The target was the bacterial UPF0311 protein ABS87_12195.

Target sequence: MRELRWRPLMTFFLDITPPYNLGKTPTADRRIAALPGGYFEGERLRGTILPSGSDWQVVRSDGAWVIDVRTLLETDDGALIGMRYQGLRHGDPEVLAAIAGGAAVSPLAYYMRITTSFETASEKYGWLNRVIGVAHGHRLQNGAIYNVFEIA

Starting nanobody (VHH) sequence, numbered sequentially along the chain: QVQLQESGGGLVQAGGSLRLSCAASGQTDGILTMGWFRQAPGKEREFVALIFMALGITYYADSVQGRFTISRDNAETTVYLQMNSLKPEDTAVYYCAAEQVSERNVGELDVYWGQGTQVTVSS

Co-folded model of the target and the binder:
């Protein structure tokens, strides 16, 4: 049996605005939120999240929320790193409704997981081009926090 | 394994204060969050406060926001819950919890609980 190994990469907090509700398009029941900022910290990188991205959310027919983010990281020494992540948020309908209404909810009460990938022209951070991340997430009132682990 | 030891519970009058402590010991590397839950008689255990260890971000249940403060010591394995303006409704057993990266199961978090400490707020 093969083991999947992983180690901590970073924690990030992402500001997320209340989403615009596009409604049921031919593609999806769509929400889009702006990402005005944030910050990240890990052993090998730290910095801020630039106000350059959006979250293209889907509310699925089974009630799960699809997360689909593209945004931009700037390290404290000035490198630019594109970050994309996709994932799911699901749980009891009452818990999901409480989150949507801005109530404080235990991270243990629902599921929020993403996968993430990176791109950069930075030599110092070029190793990120070869990293796939997975993360546990938690929705806060004005954003989300994720603990990211790289697959080793 | 992580062991969690709570202390600081007791009896206090409404409007008073208590400070709870939770010390983590054992294999504490990879703890991602620590925090407090509480359980009143006949009720489900409910979230009180959490601290996300890497960024120091704190998060509180609506019922305690502005009255309780979670913090941690610099060395990193003890968290505190400062409880001010206590109400009889805060009476409960308070449990420390920690989420840690699982050594055995990739992509999973192990959750550890303390034994609990009683807080009683008299009217």
């Amino acid at each position: 049996m093969r083991e999947l190994r992983w180690r901590p990469l970073m924690t990030f907090f992402l500001d997320i605005t209340p989403p615009y509700n596009l409604g049921k398009t031919p593609t999806a029941d769509r929400r889009i939120a702006a990402l005005p900022g944030g910050y990240f910290e890990g052993e090998r990188l730290r910095g801020t999240i630039l106000p350059s991205g959006s979250d293209w959310q889907v509310v699925r027919s089974d009630g799960a929320w699809v997360i689909d983010v593209r945004t931009l990281l700037e390290t404290d020494d000035g490198a630019l790193i594109g970050m994309r992540y996709q994932g799911l948020r699901h749980g009891d309908p009452e818990v999901l409704a409480a989150i949507a209404g801005g109530a404080a909810v235990s991270p243990l009460a629902y599921y929020m997981r993403i996968t993430t990938s990176f791109e950069t022209a930075s030599e110092k951070y070029g190793w990120l081009n070869r990293v796939i991340g997975v993360a546990h997430g938690h929705r806060l009132q004005n954003g989300a926090i994720y603990n990211v682990f790289e697959i080793a | 394994q992580v062991q969690l030891q709570e202390s600081g519970g007791g009896l206090v009058q409404a409007g008073g204060s208590l400070r709870l402590s939770c010390a983590a010991s054992g294999q504490t590397d990879g703890i991602l969050t620590m925090g407090w839950f509480r359980q009143a008689p006949g009720k489900e255990r409910e979230f009180v406060a959490l601290i996300f260890m890497a960024l120091g971000i704190t998060y509180y249940a609506d019922s305690v926001q502005g009255r309780f403060t979670i913090s941690r010591d610099n060395a990193e394995t003890t968290v505190y819950l400062q409880m001010n303006s206590l109400k009889p409704e805060d009476t409960a057993v308070y449990y420390c919890a920690a989420e840690q990266v699982s050594e055995r199961n990739v992509g999973e978090l192990d959750v550890y609980w303390g034994q609990g400490t009683q807080v009683t707020v008299s009217s």

All structures and binding outcomes here came from prediction, and none was measured.

## Variant 1: F to Y at position 52

When F to Y at position 52 was applied to the binder, predicted binding went down relative to the starting design. In CDR2, F52 had rested against the target's H138 and I145, and Y52 kept the same partners, so the contacts alone did not explain the drop. Tyrosine differs from phenylalanine only by a hydroxyl, which may have been costly to shield from water without a hydrogen bond to the target in return. The starting design remained the running best.

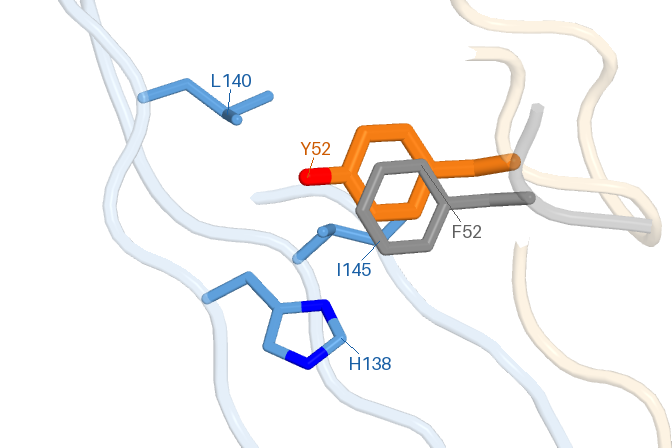
F to Y at binder position 52, with the old side chain in gray, the new one in orange, and target residues H138, L140 and I145 in blue. These views use one predicted model apiece and draw its polar contacts as dashes; the text follows the consensus of the predictions, so the two can differ.

## Variant 2: L to I at position 55

This variant carried L to I at position 55, and its predicted binding was far weaker than that of the running best. L55, also in CDR2, had lain against the target's T11, F12 and Y39. With isoleucine there, the binder could no longer be placed reliably on the target. The two side chains have the same size and similar hydrophobicity, but isoleucine branches right next to the backbone. That shape probably suited either the loop or the target surface poorly, and L55 was kept.

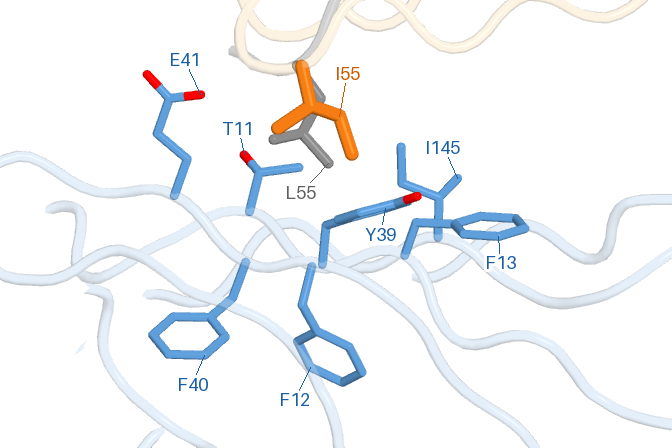
L to I at binder position 55, shown with target residues including T11, F12 and Y39.

## Variant 3: L to N at position 109

In the variant with L to N at position 109, modelled binding was weaker than in the running best. L109 in CDR3 had leaned on the target's H136, whereas N109 made no lasting contact with the target. Although histidine is polar, the face of its ring is a useful surface for a nonpolar side chain. The small polar amide apparently could not cover it as leucine had, and the edit was dropped.

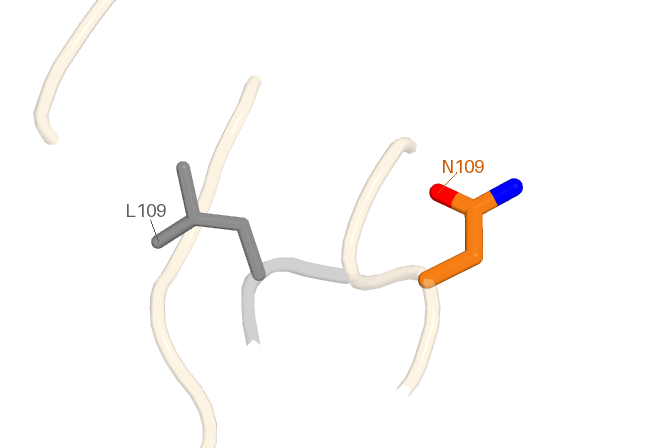
L to N at binder position 109, with the old binder laid onto the new pose and no target residue near enough to draw.

## Variant 4: D to L at position 29

Binding to the target after D to L at position 29 was predicted to be reduced. Neither residue at this CDR1 position touched the target consistently, so any effect was presumably indirect. Elsewhere, the binder's framework residue F47 picked up a contact with the target's A104, while the binder's Y59 lost its hydrogen bond to the backbone of target V105. That may have been a poor trade, though the contacts did not show how the edit brought it about. D29 stayed.

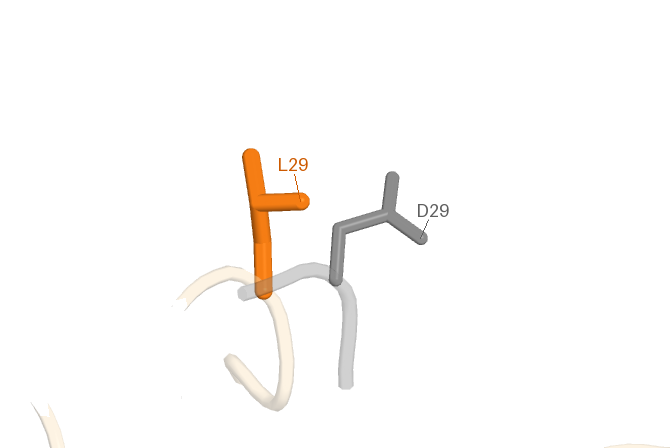
D to L at binder position 29, with no target residue close enough to be shown.

## Variant 5: L to Q at position 55

The edit L to Q at position 55 greatly weakened predicted binding. Where leucine had met the target's T11, F12 and Y39, glutamine left the complex without a dependable arrangement, so there were no new contacts to read. Glutamine is long enough to stand in for leucine, but it ends in a polar amide. A likely reading is that this largely aromatic patch offered too little to repay the amide for the water it would have to shed. The running best was unchanged.

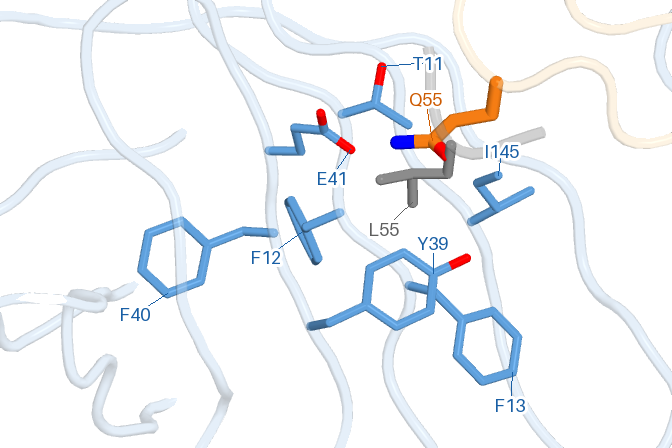
L to Q at binder position 55, with T11, F12, F13 and Y39 among the target residues drawn.

## Variant 6: L to T at position 55

As a result of L to T at position 55, computed affinity fell sharply. Again, no trustworthy binding mode emerged in place of the one that had set L55 against target T11, F12 and Y39. Threonine branches next to the backbone like isoleucine, and it is also shorter and more polar than leucine. Taken together, the isoleucine, glutamine and threonine variants suggested that both shape and nonpolar character mattered here. The starting design was still the running best.

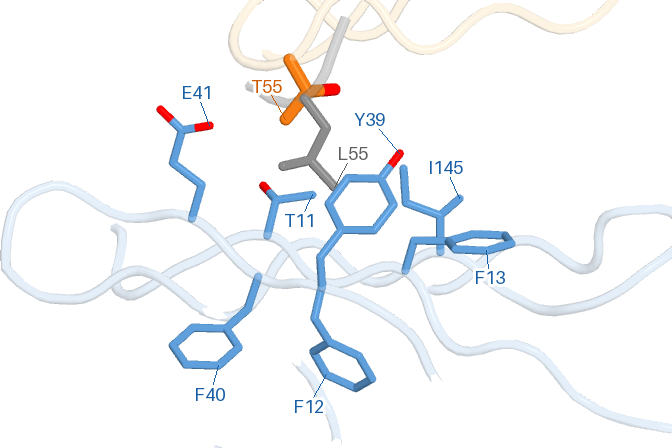
L to T at binder position 55, with the variant laid onto the earlier design's pose near target residues including T11, F12 and Y39.

## Variant 7: L to F at position 55

When L to F at position 55 was applied, predicted binding went up. F55 kept leucine's contacts with the target's T11, F12 and Y39 and extended to F13, F40 and E41. A broad nonpolar ring that does not branch next to the backbone plausibly covered more of these strands.

Other parts of the interface shifted too. The binder's E108 formed a salt bridge with target R113, while binder L32 lost contact with target F149 and binder I57 with target I145. This variant became the running best, carrying F55 forward.

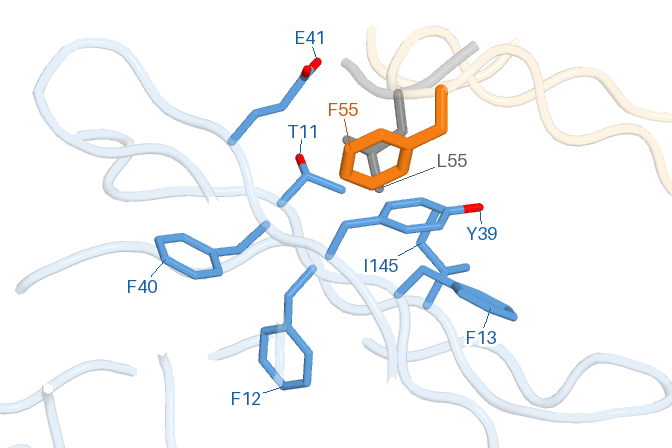
L to F at binder position 55, beside target residues T11, F12, F13, Y39, F40, E41 and I145.

## Variant 8: edits at positions 52, 103 and 106

This variant combined F to M at position 52, E to F at position 103 and V to F at position 106, and its predicted binding was far weaker than that of the running best. Beforehand, F52 had sat against the target's H138, L140 and I145. In CDR3, E103 had only grazed target W6, and V106 had met target L4 and W6.

Afterwards, the binder's position on the target was too uncertain to interpret. Losing the ring at 52 could have hurt, as could crowding new rings into CDR3, but no single edit could be blamed. All three were discarded.

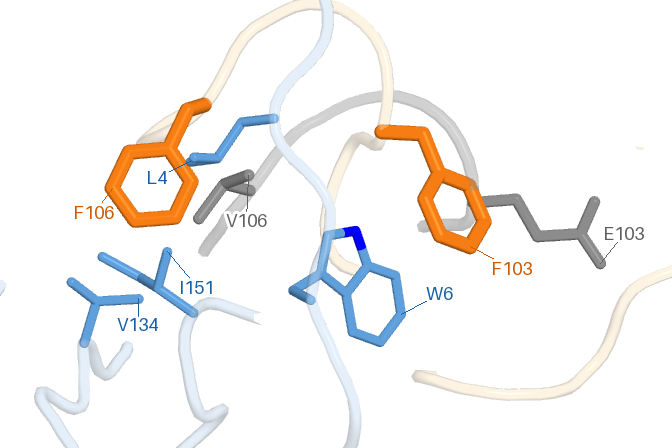
V to F at binder position 106 and E to F at position 103, with target residues L4, W6, V134 and I151.

## Variant 9: G to L at position 107

In the variant with G to L at position 107, modelled binding was stronger than in the running best. G107 in CDR3 had merely brushed the target's R113, V134, H136 and F149. L107 settled against V134 and made a hydrogen bond from its backbone to R113. Leucine supplied a nonpolar partner for the valine, and replacing a flexible glycine may also have steadied the loop.

Next door, the binder's V106 gained a backbone hydrogen bond to target H136 and a contact with F149, while letting go of L4. Binder I57 reached target Y39, and the salt bridge between binder E108 and target R113 disappeared. The new running best held both F55 and L107.

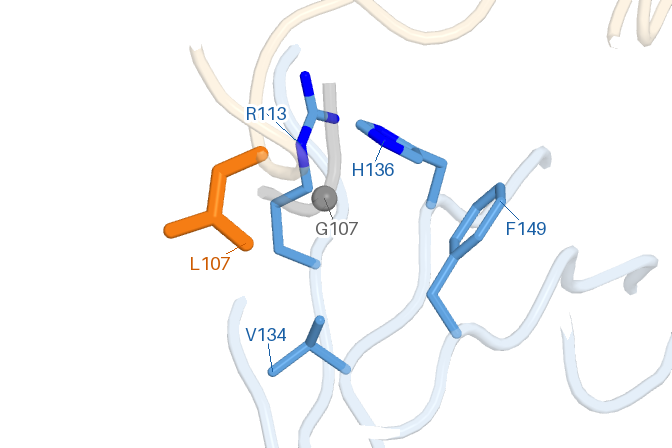
G to L at binder position 107, with target residues R113, V134, H136 and F149.

## Variant 10: F to Y at position 55

Binding to the target after F to Y at position 55 was predicted to be greatly reduced. Y55 still touched the target's T11, Y39, F40 and E41, and it added hydrogen bonds to the backbone of F40 and E41. However, it lost phenylalanine's contacts with F12 and F13, and the binder's Y59 lost its hydrogen bond to the backbone of target V105. Satisfying the hydroxyl may have drawn the ring off its aromatic partners, at a cost the new hydrogen bonds did not repay. F55 was retained.

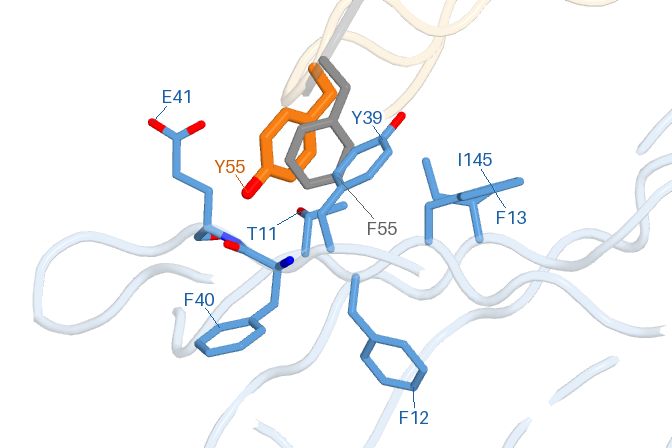
F to Y at binder position 55, shown with target residues including F12, F13, F40 and E41.

## Variant 11: L to Y at position 109

The edit L to Y at position 109 weakened predicted binding. Both side chains lay against the target's H136, so the contacts gave no clear reason. Since asparagine had also fared worse here, a moderately sized, fully nonpolar side chain seemed to suit the spot better than either a small amide or a large ring with a hydroxyl. L109 stayed in the running best.

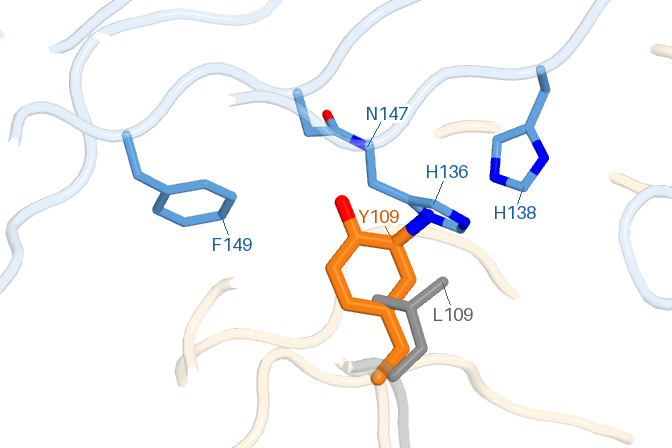
L to Y at binder position 109, with target residues H136, H138, N147 and F149.

## Variant 12: V to W at position 106

As a result of V to W at position 106, computed affinity decreased. V106 had contacted the target's W6, V134 and F149 while its backbone hydrogen bonded to H136. W106 kept those nonpolar contacts and added L4 and I151, but the hydrogen bond was gone. The bulky indole may have pushed the loop's backbone away from H136, so that touching more of the target did not amount to a better fit. The edit was not kept.

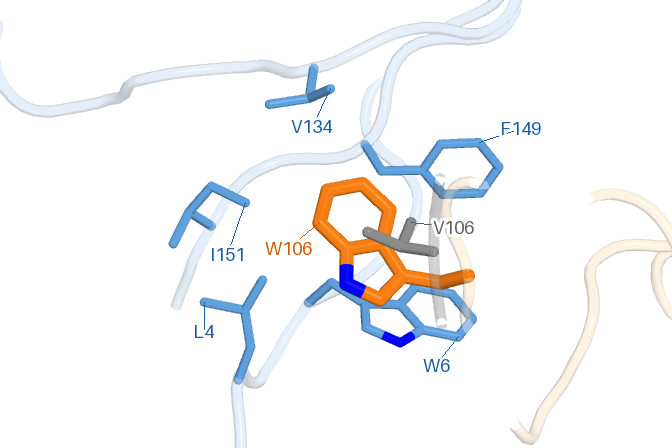
V to W at binder position 106, with target residues L4, W6, V134, F149 and I151.

## Variant 13: edits at positions 55, 106 and 107

When F to R at position 55, V to L at position 106 and L to F at position 107 were applied together, predicted binding went down steeply. R55 formed a salt bridge with the target's E41 but abandoned T11, F12, F13, Y39 and F40, and the binder's A54 also came away from T11.

CDR3 changed less. L106 lost target V134 but kept W6, F149 and the hydrogen bond to H136, and F107 made the same contacts as L107. Putting a charge on the aromatic patch was therefore the likeliest problem, although the edits were not tested separately. None was carried forward.

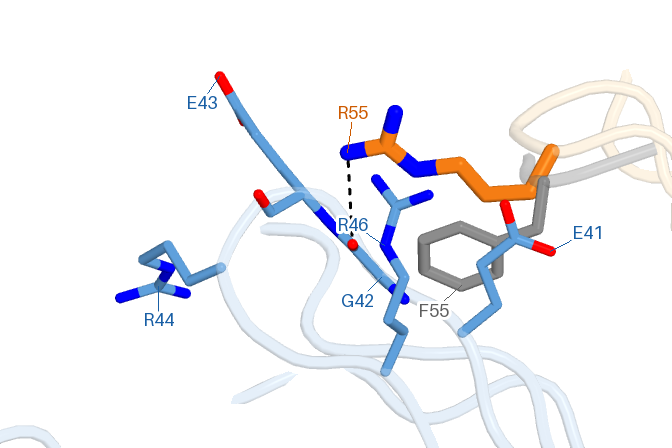
F to R at binder position 55, with the old binder laid onto the new pose and target residues E41, G42, E43, R44 and R46 drawn.

## Variant 14: edits at positions 33, 55 and 106

This variant combined T to F at position 33, F to L at position 55 and V to P at position 106, and its predicted binding was stronger than that of the running best. In CDR1, T33 had had no stable partner, whereas F33 lay against the target's P107 and L108, a nonpolar stretch of loop well suited to an aromatic ring. The restored L55 held the ring's former contacts except target F40, and added I145. P106 kept valine's contacts and the backbone hydrogen bond to H136, and also reached target L4. Proline may have stiffened CDR3 in a useful shape.

Elsewhere, binder D62 gained hydrogen bonds to target Q141 and the backbone of A104, and binder E99 gained one to target H138, while binder I57 left target Y39. The gain could not be assigned to any one edit, and all three entered the running best.

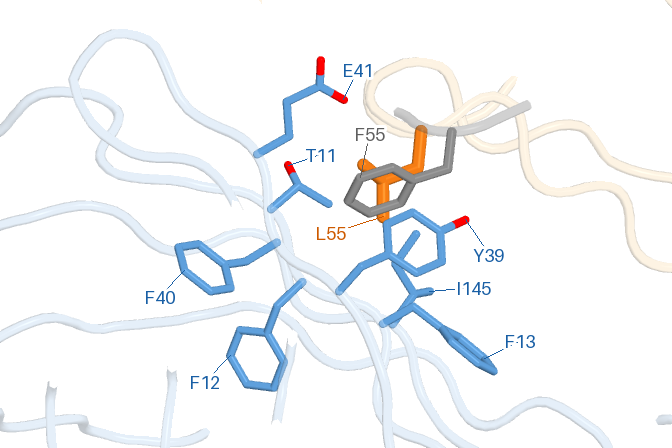
F to L at binder position 55, shown with target residues including F12, F13, Y39, F40 and I145.

## Variant 15: F to R at position 33

In the variant with F to R at position 33, modelled binding was far weaker than in the running best. R33 still touched the target's P107 but no longer L108. The hydrogen bonds from the binder's D62 and E99 vanished too, and new contacts of binder Y59 with target H138 and binder E99 with target L108 evidently did not compensate. This single edit suggested that a nonpolar ring suited the target loop much better than a flexible, charged chain, perhaps also by positioning the binder for those hydrogen bonds. F33 was kept.

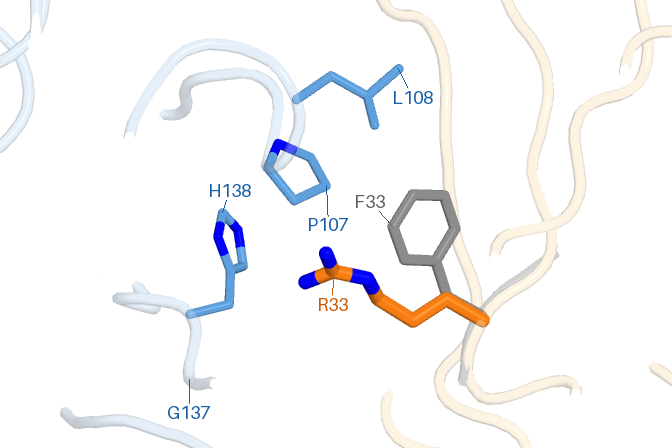
F to R at binder position 33, with target residues P107, L108, G137 and H138.

## The final design and what the predictions favored

The best design overall was variant 14, with far stronger predicted binding than the start. Its net edits were T to F at position 33, V to P at position 106 and G to L at position 107.

Final sequence: QVQLQESGGGLVQAGGSLRLSCAASGQTDGILFMGWFRQAPGKEREFVALIFMALGITYYADSVQGRFTISRDNAETTVYLQMNSLKPEDTAVYYCAAEQVSERNPLELDVYWGQGTQVTVSS

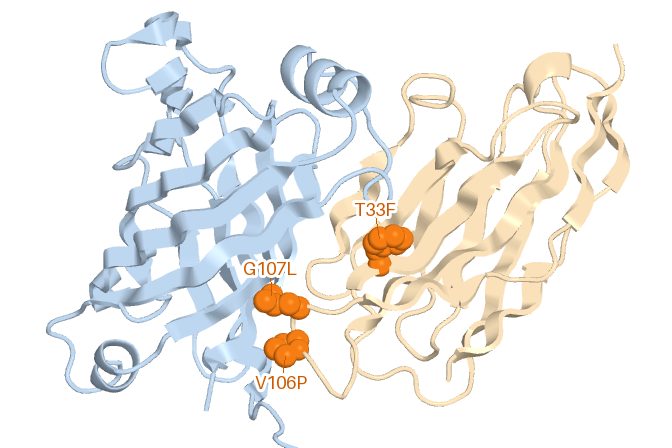
The whole final complex, with the target in pale blue, the binder in pale orange, and side chains that differ from the start as orange spheres.

The predictions favored a largely nonpolar interface with closely fitted side chains. Binder position 55 did best with leucine or phenylalanine against the target strands around F12 and Y39, and position 52 preferred phenylalanine to tyrosine beside target H138 and I145. In CDR3, leucine was favored at 107 against target V134 and at 109 against H136. A compact valine or proline at 106 fitted beside target W6 and F149 while preserving the backbone hydrogen bond to H136. The target loop from A104 to L108 was held by the binder's F33 and Y59, supported by framework residues F37, F47, D62 and W113.

The predictions disfavored polar side chains or branching next to the backbone at 55, added hydroxyls on the rings at 52 and 55, arginine at 33 and probably at 55, tryptophan at 106, asparagine or tyrosine at 109, and leucine at the non-contacting position 29. Above all, they argued against giving up well-fitted nonpolar contacts to gain a hydrogen bond or salt bridge.